# Fitting a nanobody to the strands of a cupin domain

A site made mostly of β-strands poses a mixed chemical problem. Its exposed backbone offers hydrogen bonds in a fixed geometry, while its side chains place aromatic and aliphatic surfaces close to acidic groups. The target here, a cupin domain-containing protein from Psychrobacillus, presented such a site to a 113-residue nanobody.

Target sequence: MEYELLSPSSGKQMSFFKMIVSPGDGTEDPLMFHGGEECGFMLVGSLRLEIEGEVYFIDEGDSIYFDSSLPHRFTNDGDTNAVAVWTMTHSF

Starting nanobody: DVQLQASGGGSVQAGGSLRLSCVASQNILSFRNMGWYRQVPGSQRERVALIGPRFIMIAGSVEGRFTISRDNAKNSIYLQMNNLKPEDSAVYYCRAKGDFVYWGQGTQVTVSS

Predicted starting complex, target first:
């Protein structure tokens, strides 16, 4: 996975970035979870998103919001790059 | 058994607004998620929006125009539909995912140009 920071490098509580996920790539095992909130918007392709054991596919043009403390992970099960803009916050 | 009662459909001119409601017969916090799907004759049902206790998902076709919300005290979810287009004409179904998937009856939305 590749990340491009879109927000100022001195961001306070939020980061905003573009991510490029190659076919078969994604977040590692085990499931991710951390404090904060996340929003994503799909620009190209699709991602398989697992949240709390449920599988969702977010397609081009779809948006998603979730509490980052929910166990989650992403994979690109498709044949082409998936590209999304993403933001996340920090929380303790 | 779980009952989902959808309402709020109707006819409206393009650019208009409608608000759909879905009332569940049980505490909606017991579901993993709820949401709205829509279907035109001859097509598969398509996901419009989903809402869980801590997540929301909006289809790209309605992004910026539709908003999903939840009222736990009333065991209800809502779909606020703004800037309606003829392409939004469909039967809208409420869906709840618990141990099983439950569907409401559907409510017709018709948008004229």

Every structure and every effect on binding described here was predicted by computation, and none was measured. Numbering runs sequentially along each chain, without an antibody scheme.

In the starting model, binder CDR2 residues R54, I56 and I58 formed backbone hydrogen bonds with target D67, Y65 and S63, like an added strand. Between them, binder F55 and M57 lay against aromatic and aliphatic side chains, while CDR1 and the framework supplied further contacts. Each variant was made from, and compared with, the best design so far, called the working design. All substitutions were in the binder.

## 1. K97H

Predicted affinity was lower with K97H. The CDR3 lysine had only grazed target E54, yet with histidine no reliable pose emerged. A long, positively charged side chain may have suited this acidic neighbour better than a shorter, mostly neutral ring. Lysine stayed.

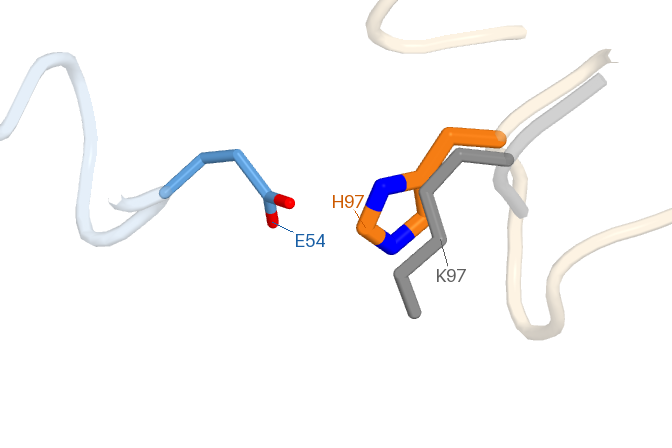
Binder K97H beside target E54, with the old side chain gray, the new one orange and target residues blue. Throughout, dashed lines are the polar contacts of just the one model drawn; the description keeps to bonds found in a majority of the models.

## 2. I56A

I56A was predicted to be tolerated. Alanine preserved the backbone hydrogen bond to target Y65, suggesting that the isoleucine side chain had added little. Nearby, binder F55 traded target F66 for I51 and I64, and binder R54 lost its salt bridge to target E52. With no net gain, the working design was unchanged.

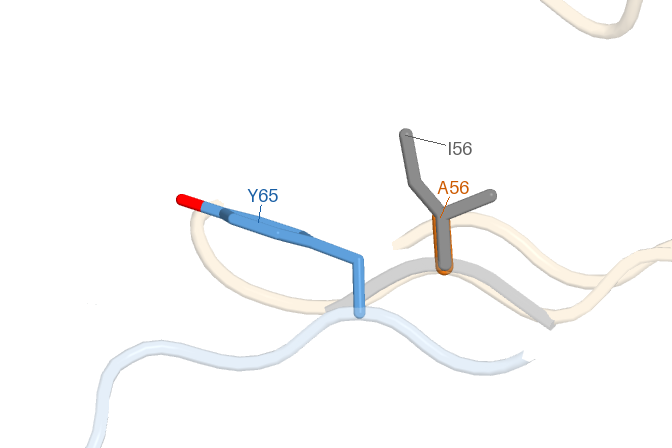
Binder I56A beside target Y65.

## 3. I56W

Predicted affinity was higher with I56W. Tryptophan kept the backbone bond to target Y65 and also rested against target S63 and Y65. Its broad ring could plausibly cover surface that isoleucine had left exposed. W56 entered the working design.

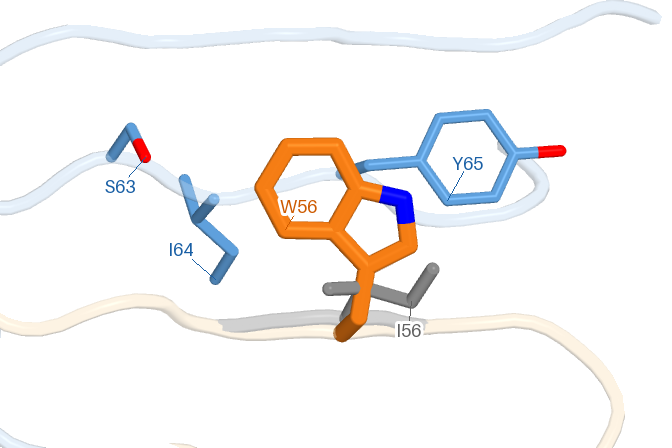
Binder I56W with target S63, I64 and Y65.

## 4. R32K

R32K left predicted affinity about the same. In CDR1, arginine had lain against target E54, formed a salt bridge with it and hydrogen-bonded to the backbone of target E52. Lysine retained both E54 interactions but dropped the hydrogen bond, which therefore seemed dispensable. Arginine was kept.

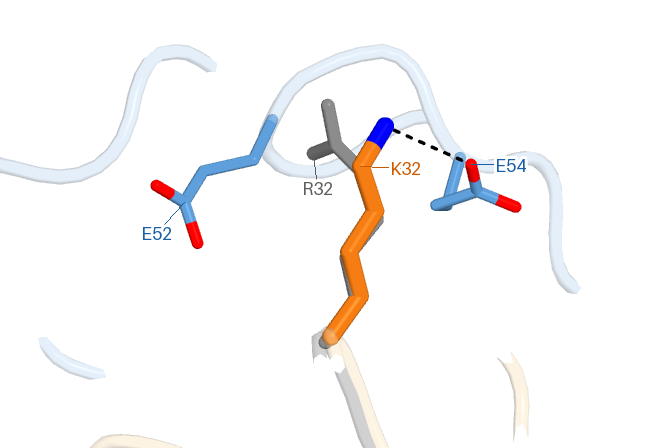
Binder R32K with target E52 and E54.

## 5. R54Q and K97Y

Together, R54Q and K97Y were predicted to be severely damaging. Binder R54 had formed salt bridges with target E52 and D67, a backbone bond with D67, a hydrogen bond with S69, and close contacts with D67 and L70. Binder K97 had rested on target E54.

The variant could not be placed with confidence. Removing two positive charges opposite an acidic surface was a likely cause, but the blame could not be divided between them. Neither substitution was adopted.

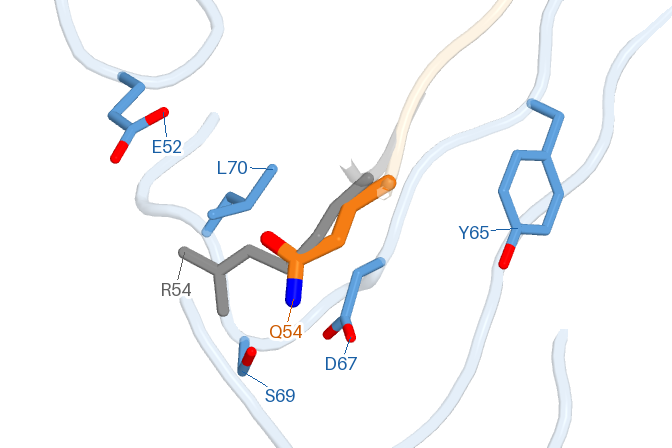
Binder R54Q with target E52, Y65, D67, S69 and L70.

## 6. R32N and D99S

The pairing of R32N and D99S was expected neither to help nor to hurt. Asparagine gave up the arginine's interactions with target E52 and E54, while CDR3 position 99 had no lasting target contact before or after. The salt bridge from position 32 may have been expendable, or removing the aspartate's negative charge may have offset its loss. The working design stood.

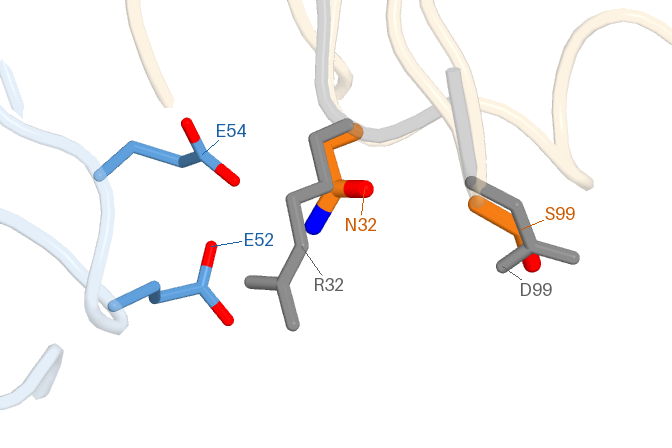
Binder R32N and D99S, shown with target E52 and E54.

## 7. M57G

Predicted affinity fell sharply with M57G. Methionine had nestled against target Y56, I58 and I64, and the glycine variant had no dependable pose. Removing the side chain presumably left this hydrophobic patch uncovered and may also have loosened the CDR2 strand. The substitution was rejected.

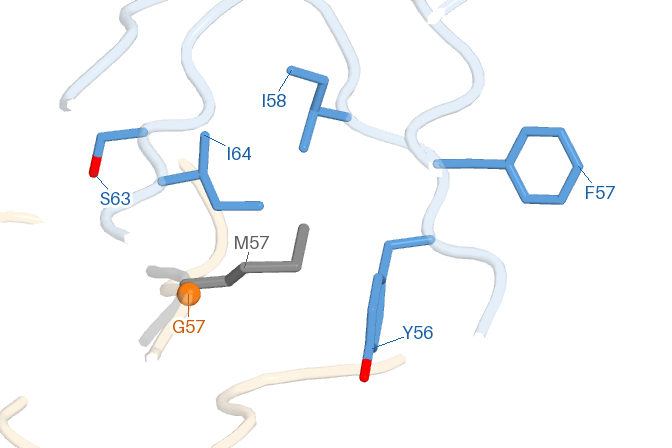
Binder M57G with target Y56, F57, I58, S63 and I64.

## 8. L50N

L50N was expected to hurt binding. Leucine, at the start of CDR2, had leaned on target Y56, whereas asparagine made no consistent contact. A small polar amide was probably a poor replacement for hydrocarbon beside the tyrosine ring. Leucine remained.

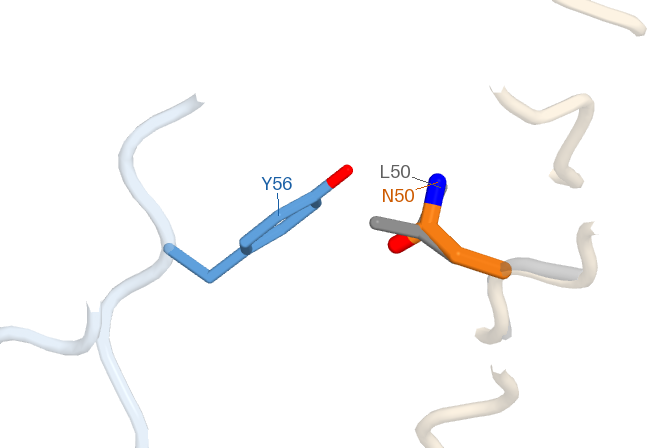
Binder L50N beside target Y56.

## 9. M57I

M57I was predicted to be advantageous. Isoleucine touched the same target residues as methionine, Y56, I58 and I64, so the contacts alone did not explain the gain. Being β-branched and less flexible, it may have favored the strand conformation while still reaching the whole patch. I57 joined W56 in the working design.

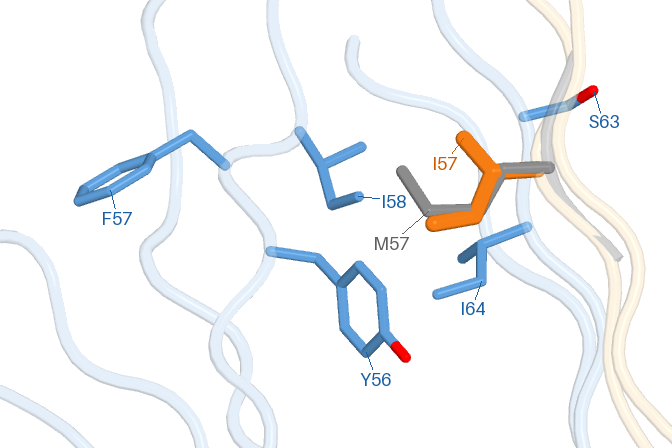
Binder M57I with target Y56, F57, I58, S63 and I64.

## 10. N33S and I58N

Combining N33S with I58N raised predicted affinity. In CDR1, the hydrogen bond from N33 to target Y56 gave way to a faint touch from serine, while binder position 58 kept its backbone bond to target S63. Binder W56 lost a contact with target I64, and binder E63 lost its hydrogen bond to target S63.

These losses offered no explanation for the improvement, and neither substitution could be credited alone. Both were carried forward.

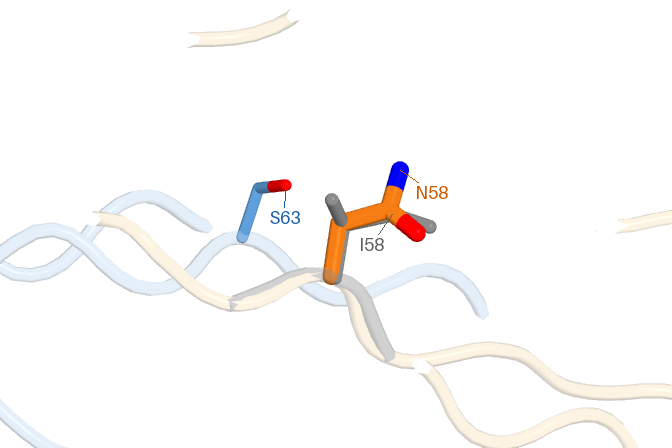
Binder I58N beside target S63.

## 11. W56I

The reversion W56I was predicted to be tolerated. Isoleucine maintained the backbone bond to target Y65 but lost the ring's contact with that residue. Tryptophan's earlier advantage thus appeared to depend on its surroundings, which had since changed at binder positions 33, 57 and 58. The working design retained W56.

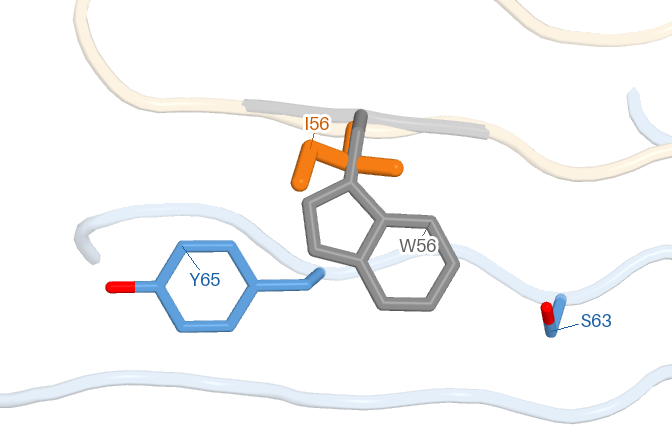
Binder W56I with target S63 and Y65.

## 12. I57R

With I57R, predicted affinity was far lower. Isoleucine had fitted against target Y56, I58 and I64, but arginine yielded no trustworthy pose. Despite the acidic residues nearby, this spot was hydrophobic, and burying a long, charged side chain there would probably be costly. The variant was set aside.

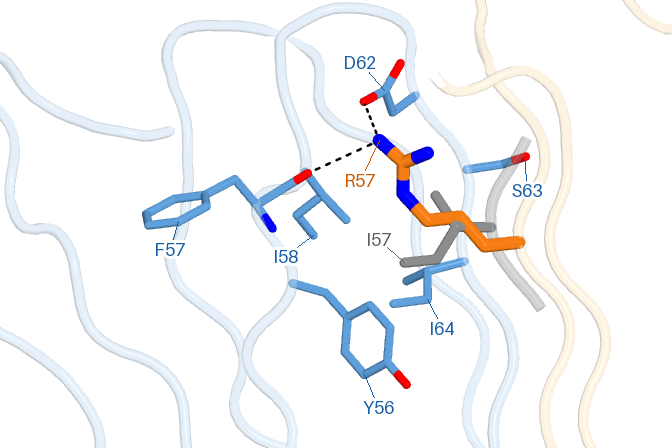
Binder I57R with target Y56, F57, I58, D62, S63 and I64.

## 13. I57V

I57V was expected to hurt binding badly. Valine, just one carbon smaller than isoleucine, still touched target I64 but no longer reached target Y56 or I58. Hydrophobicity and β-branching were apparently insufficient without the length to span the patch. Isoleucine stayed.

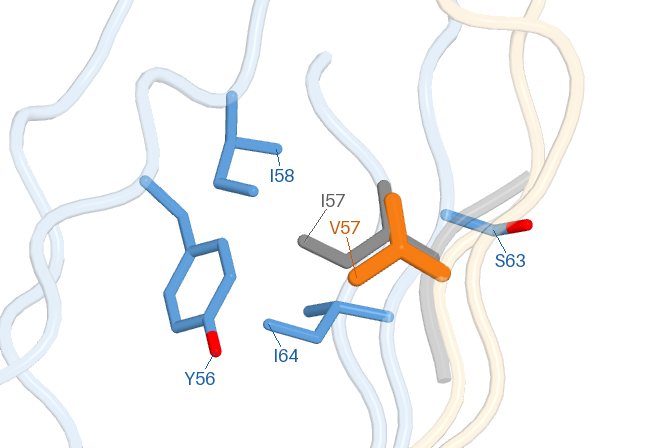
Binder I57V with target Y56, I58, S63 and I64.

## 14. F55N

F55N was predicted to be highly damaging. Phenylalanine had sat against target I51, Y56 and F66, and with asparagine the pose became uncertain. An amide among these groups would likely give up its hydrogen bonds to water and gain little in return. It was not adopted.

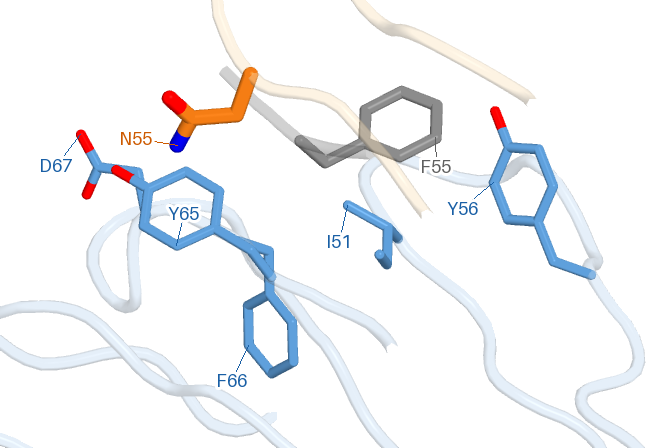
Binder F55N, laid onto the earlier design's pose, with target I51, Y56, Y65, F66 and D67.

## 15. F55I

F55I was expected to help. Of phenylalanine's three target partners, I51, Y56 and F66, isoleucine kept only Y56, so the gain did not show in the contacts. Its preference for strand geometry may have mattered. Taken with the asparagine result, this suggested a need for a hydrophobic side chain, though not an aromatic one. I55 became part of the working design.

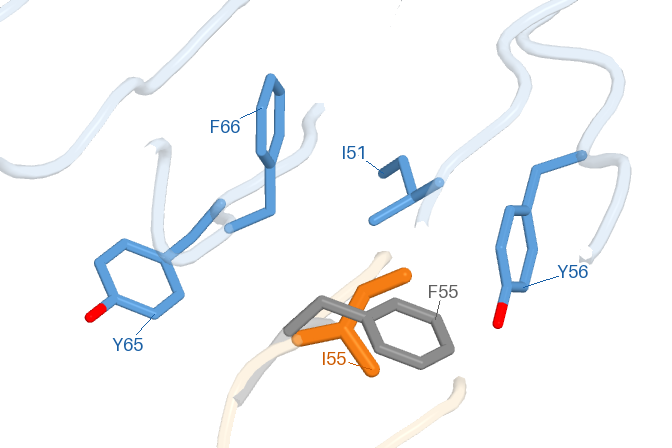
Binder F55I with target I51, Y56, Y65 and F66.

## 16. N58T

Predicted affinity dropped with N58T. The backbone bond to target S63 survived, but binder R54 lost its hydrogen bond to target S69, and binder W56 no longer lay against target S63. Threonine may have shifted the strand subtly, showing how a substitution can keep its own contact while its neighbours lose theirs. Asparagine was retained.

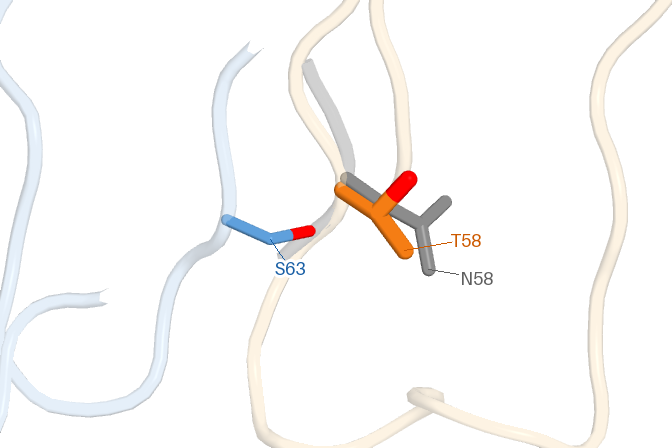
Binder N58T beside target S63.

## 17. W56Q

W56Q made little difference to predicted affinity. Glutamine preserved the backbone bond to target Y65 but lacked tryptophan's side-chain contacts with target S63 and Y65. Binder N58 gained a hydrogen bond to target S63, perhaps in compensation. Position 56 again looked permissive, and the working design did not change.

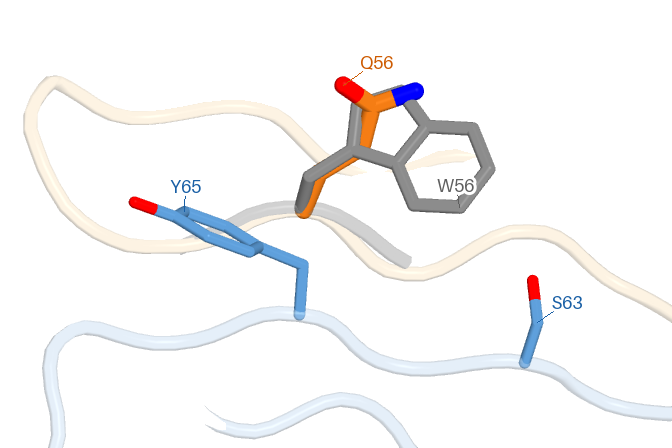
Binder W56Q with target S63 and Y65.

## 18. L50F

Predicted affinity was much lower for L50F. Phenylalanine touched target Y56 as leucine had, but the R54 hydrogen bond to target S69, the W56 contact with target S63 and the K97 salt bridge to target E54 all disappeared from the binder. Such scattered losses suggested that the larger ring had nudged the nanobody out of position. Leucine was kept.

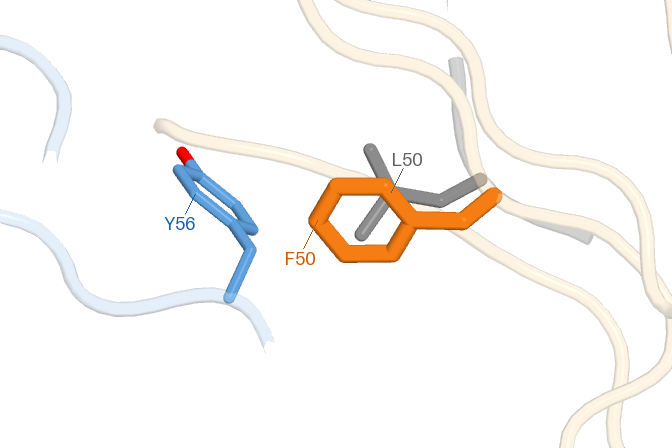
Binder L50F beside target Y56.

## 19. W56I and N58Y

W56I with N58Y was predicted to be strongly damaging. Both backbone bonds, to target Y65 and S63, persisted, but tryptophan's side-chain contacts were gone. Binder I57 lost touch with target I58, and binder R54 lost its bond to target S69. New contacts did not make up for this: binder I55 met target I64, and binder G60 and E63 hydrogen-bonded to target G61 and S63, respectively.

Because W56I alone had been tolerated earlier, the bulky tyrosine was the likelier cause, although it was never tested separately. Neither substitution was kept.

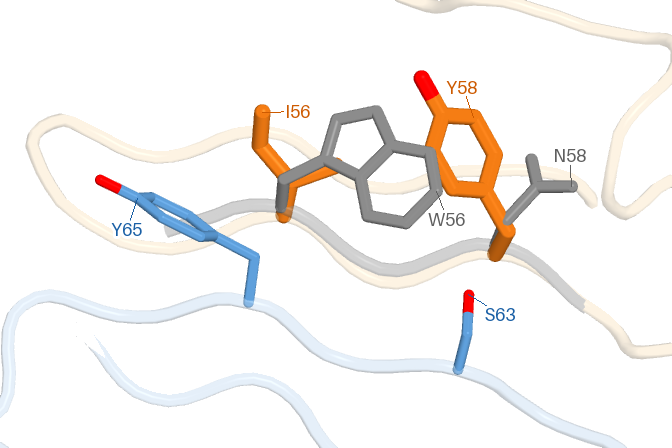
Binder W56I and N58Y with target S63 and Y65.

## The resulting design

The best design overall was variant 15, carrying N33S, F55I, I56W, M57I and I58N. Its predicted affinity was far higher than that of the starting nanobody, and its interface was modelled with confidence.

Final nanobody: DVQLQASGGGSVQAGGSLRLSCVASQNILSFRSMGWYRQVPGSQRERVALIGPRIWINAGSVEGRFTISRDNAKNSIYLQMNNLKPEDSAVYYCRAKGDFVYWGQGTQVTVSS

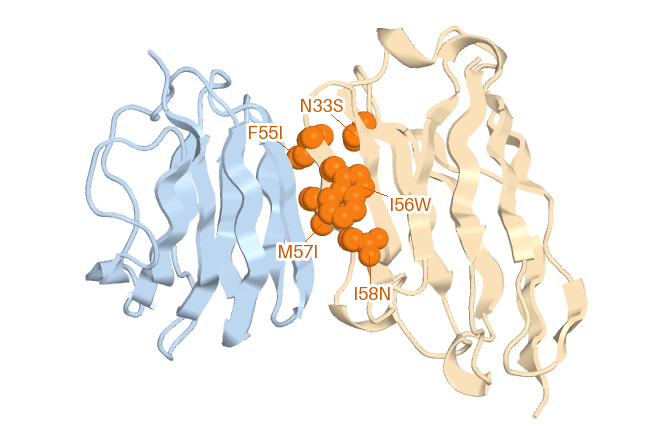
The whole final complex, with the target pale blue, the binder pale orange and side chains that differ from the start as orange spheres.

## What this target wants from a binder

The predictions favored a CDR2 strand paired through its backbone with target D67, Y65 and S63, supported by closely fitted hydrophobic side chains. Binder position 57 needed to span target Y56, I58 and I64. Isoleucine did best and methionine served, while glycine, valine and arginine fared very poorly. Target Y56 was also covered by binder position 55, where isoleucine surpassed phenylalanine, and position 50, where leucine surpassed both asparagine and phenylalanine.

Binder position 56 accepted varied side chains, with tryptophan helping in one background. Position 58 favored asparagine over threonine, and probably over tyrosine.

Around this core, the modelled interface paired positive charges with target acids: binder R54 with D67, framework R47 with D62, and R32 and K97 with E54. R32 appeared replaceable and R47 was untested, whereas both variants lacking K97, one also lacking R54, lost a reliable pose.

Overall, the predictions favored keeping those two charges and avoiding polar side chains in the hydrophobic core, too little reach at position 57, and extra bulk at position 50 and probably 58.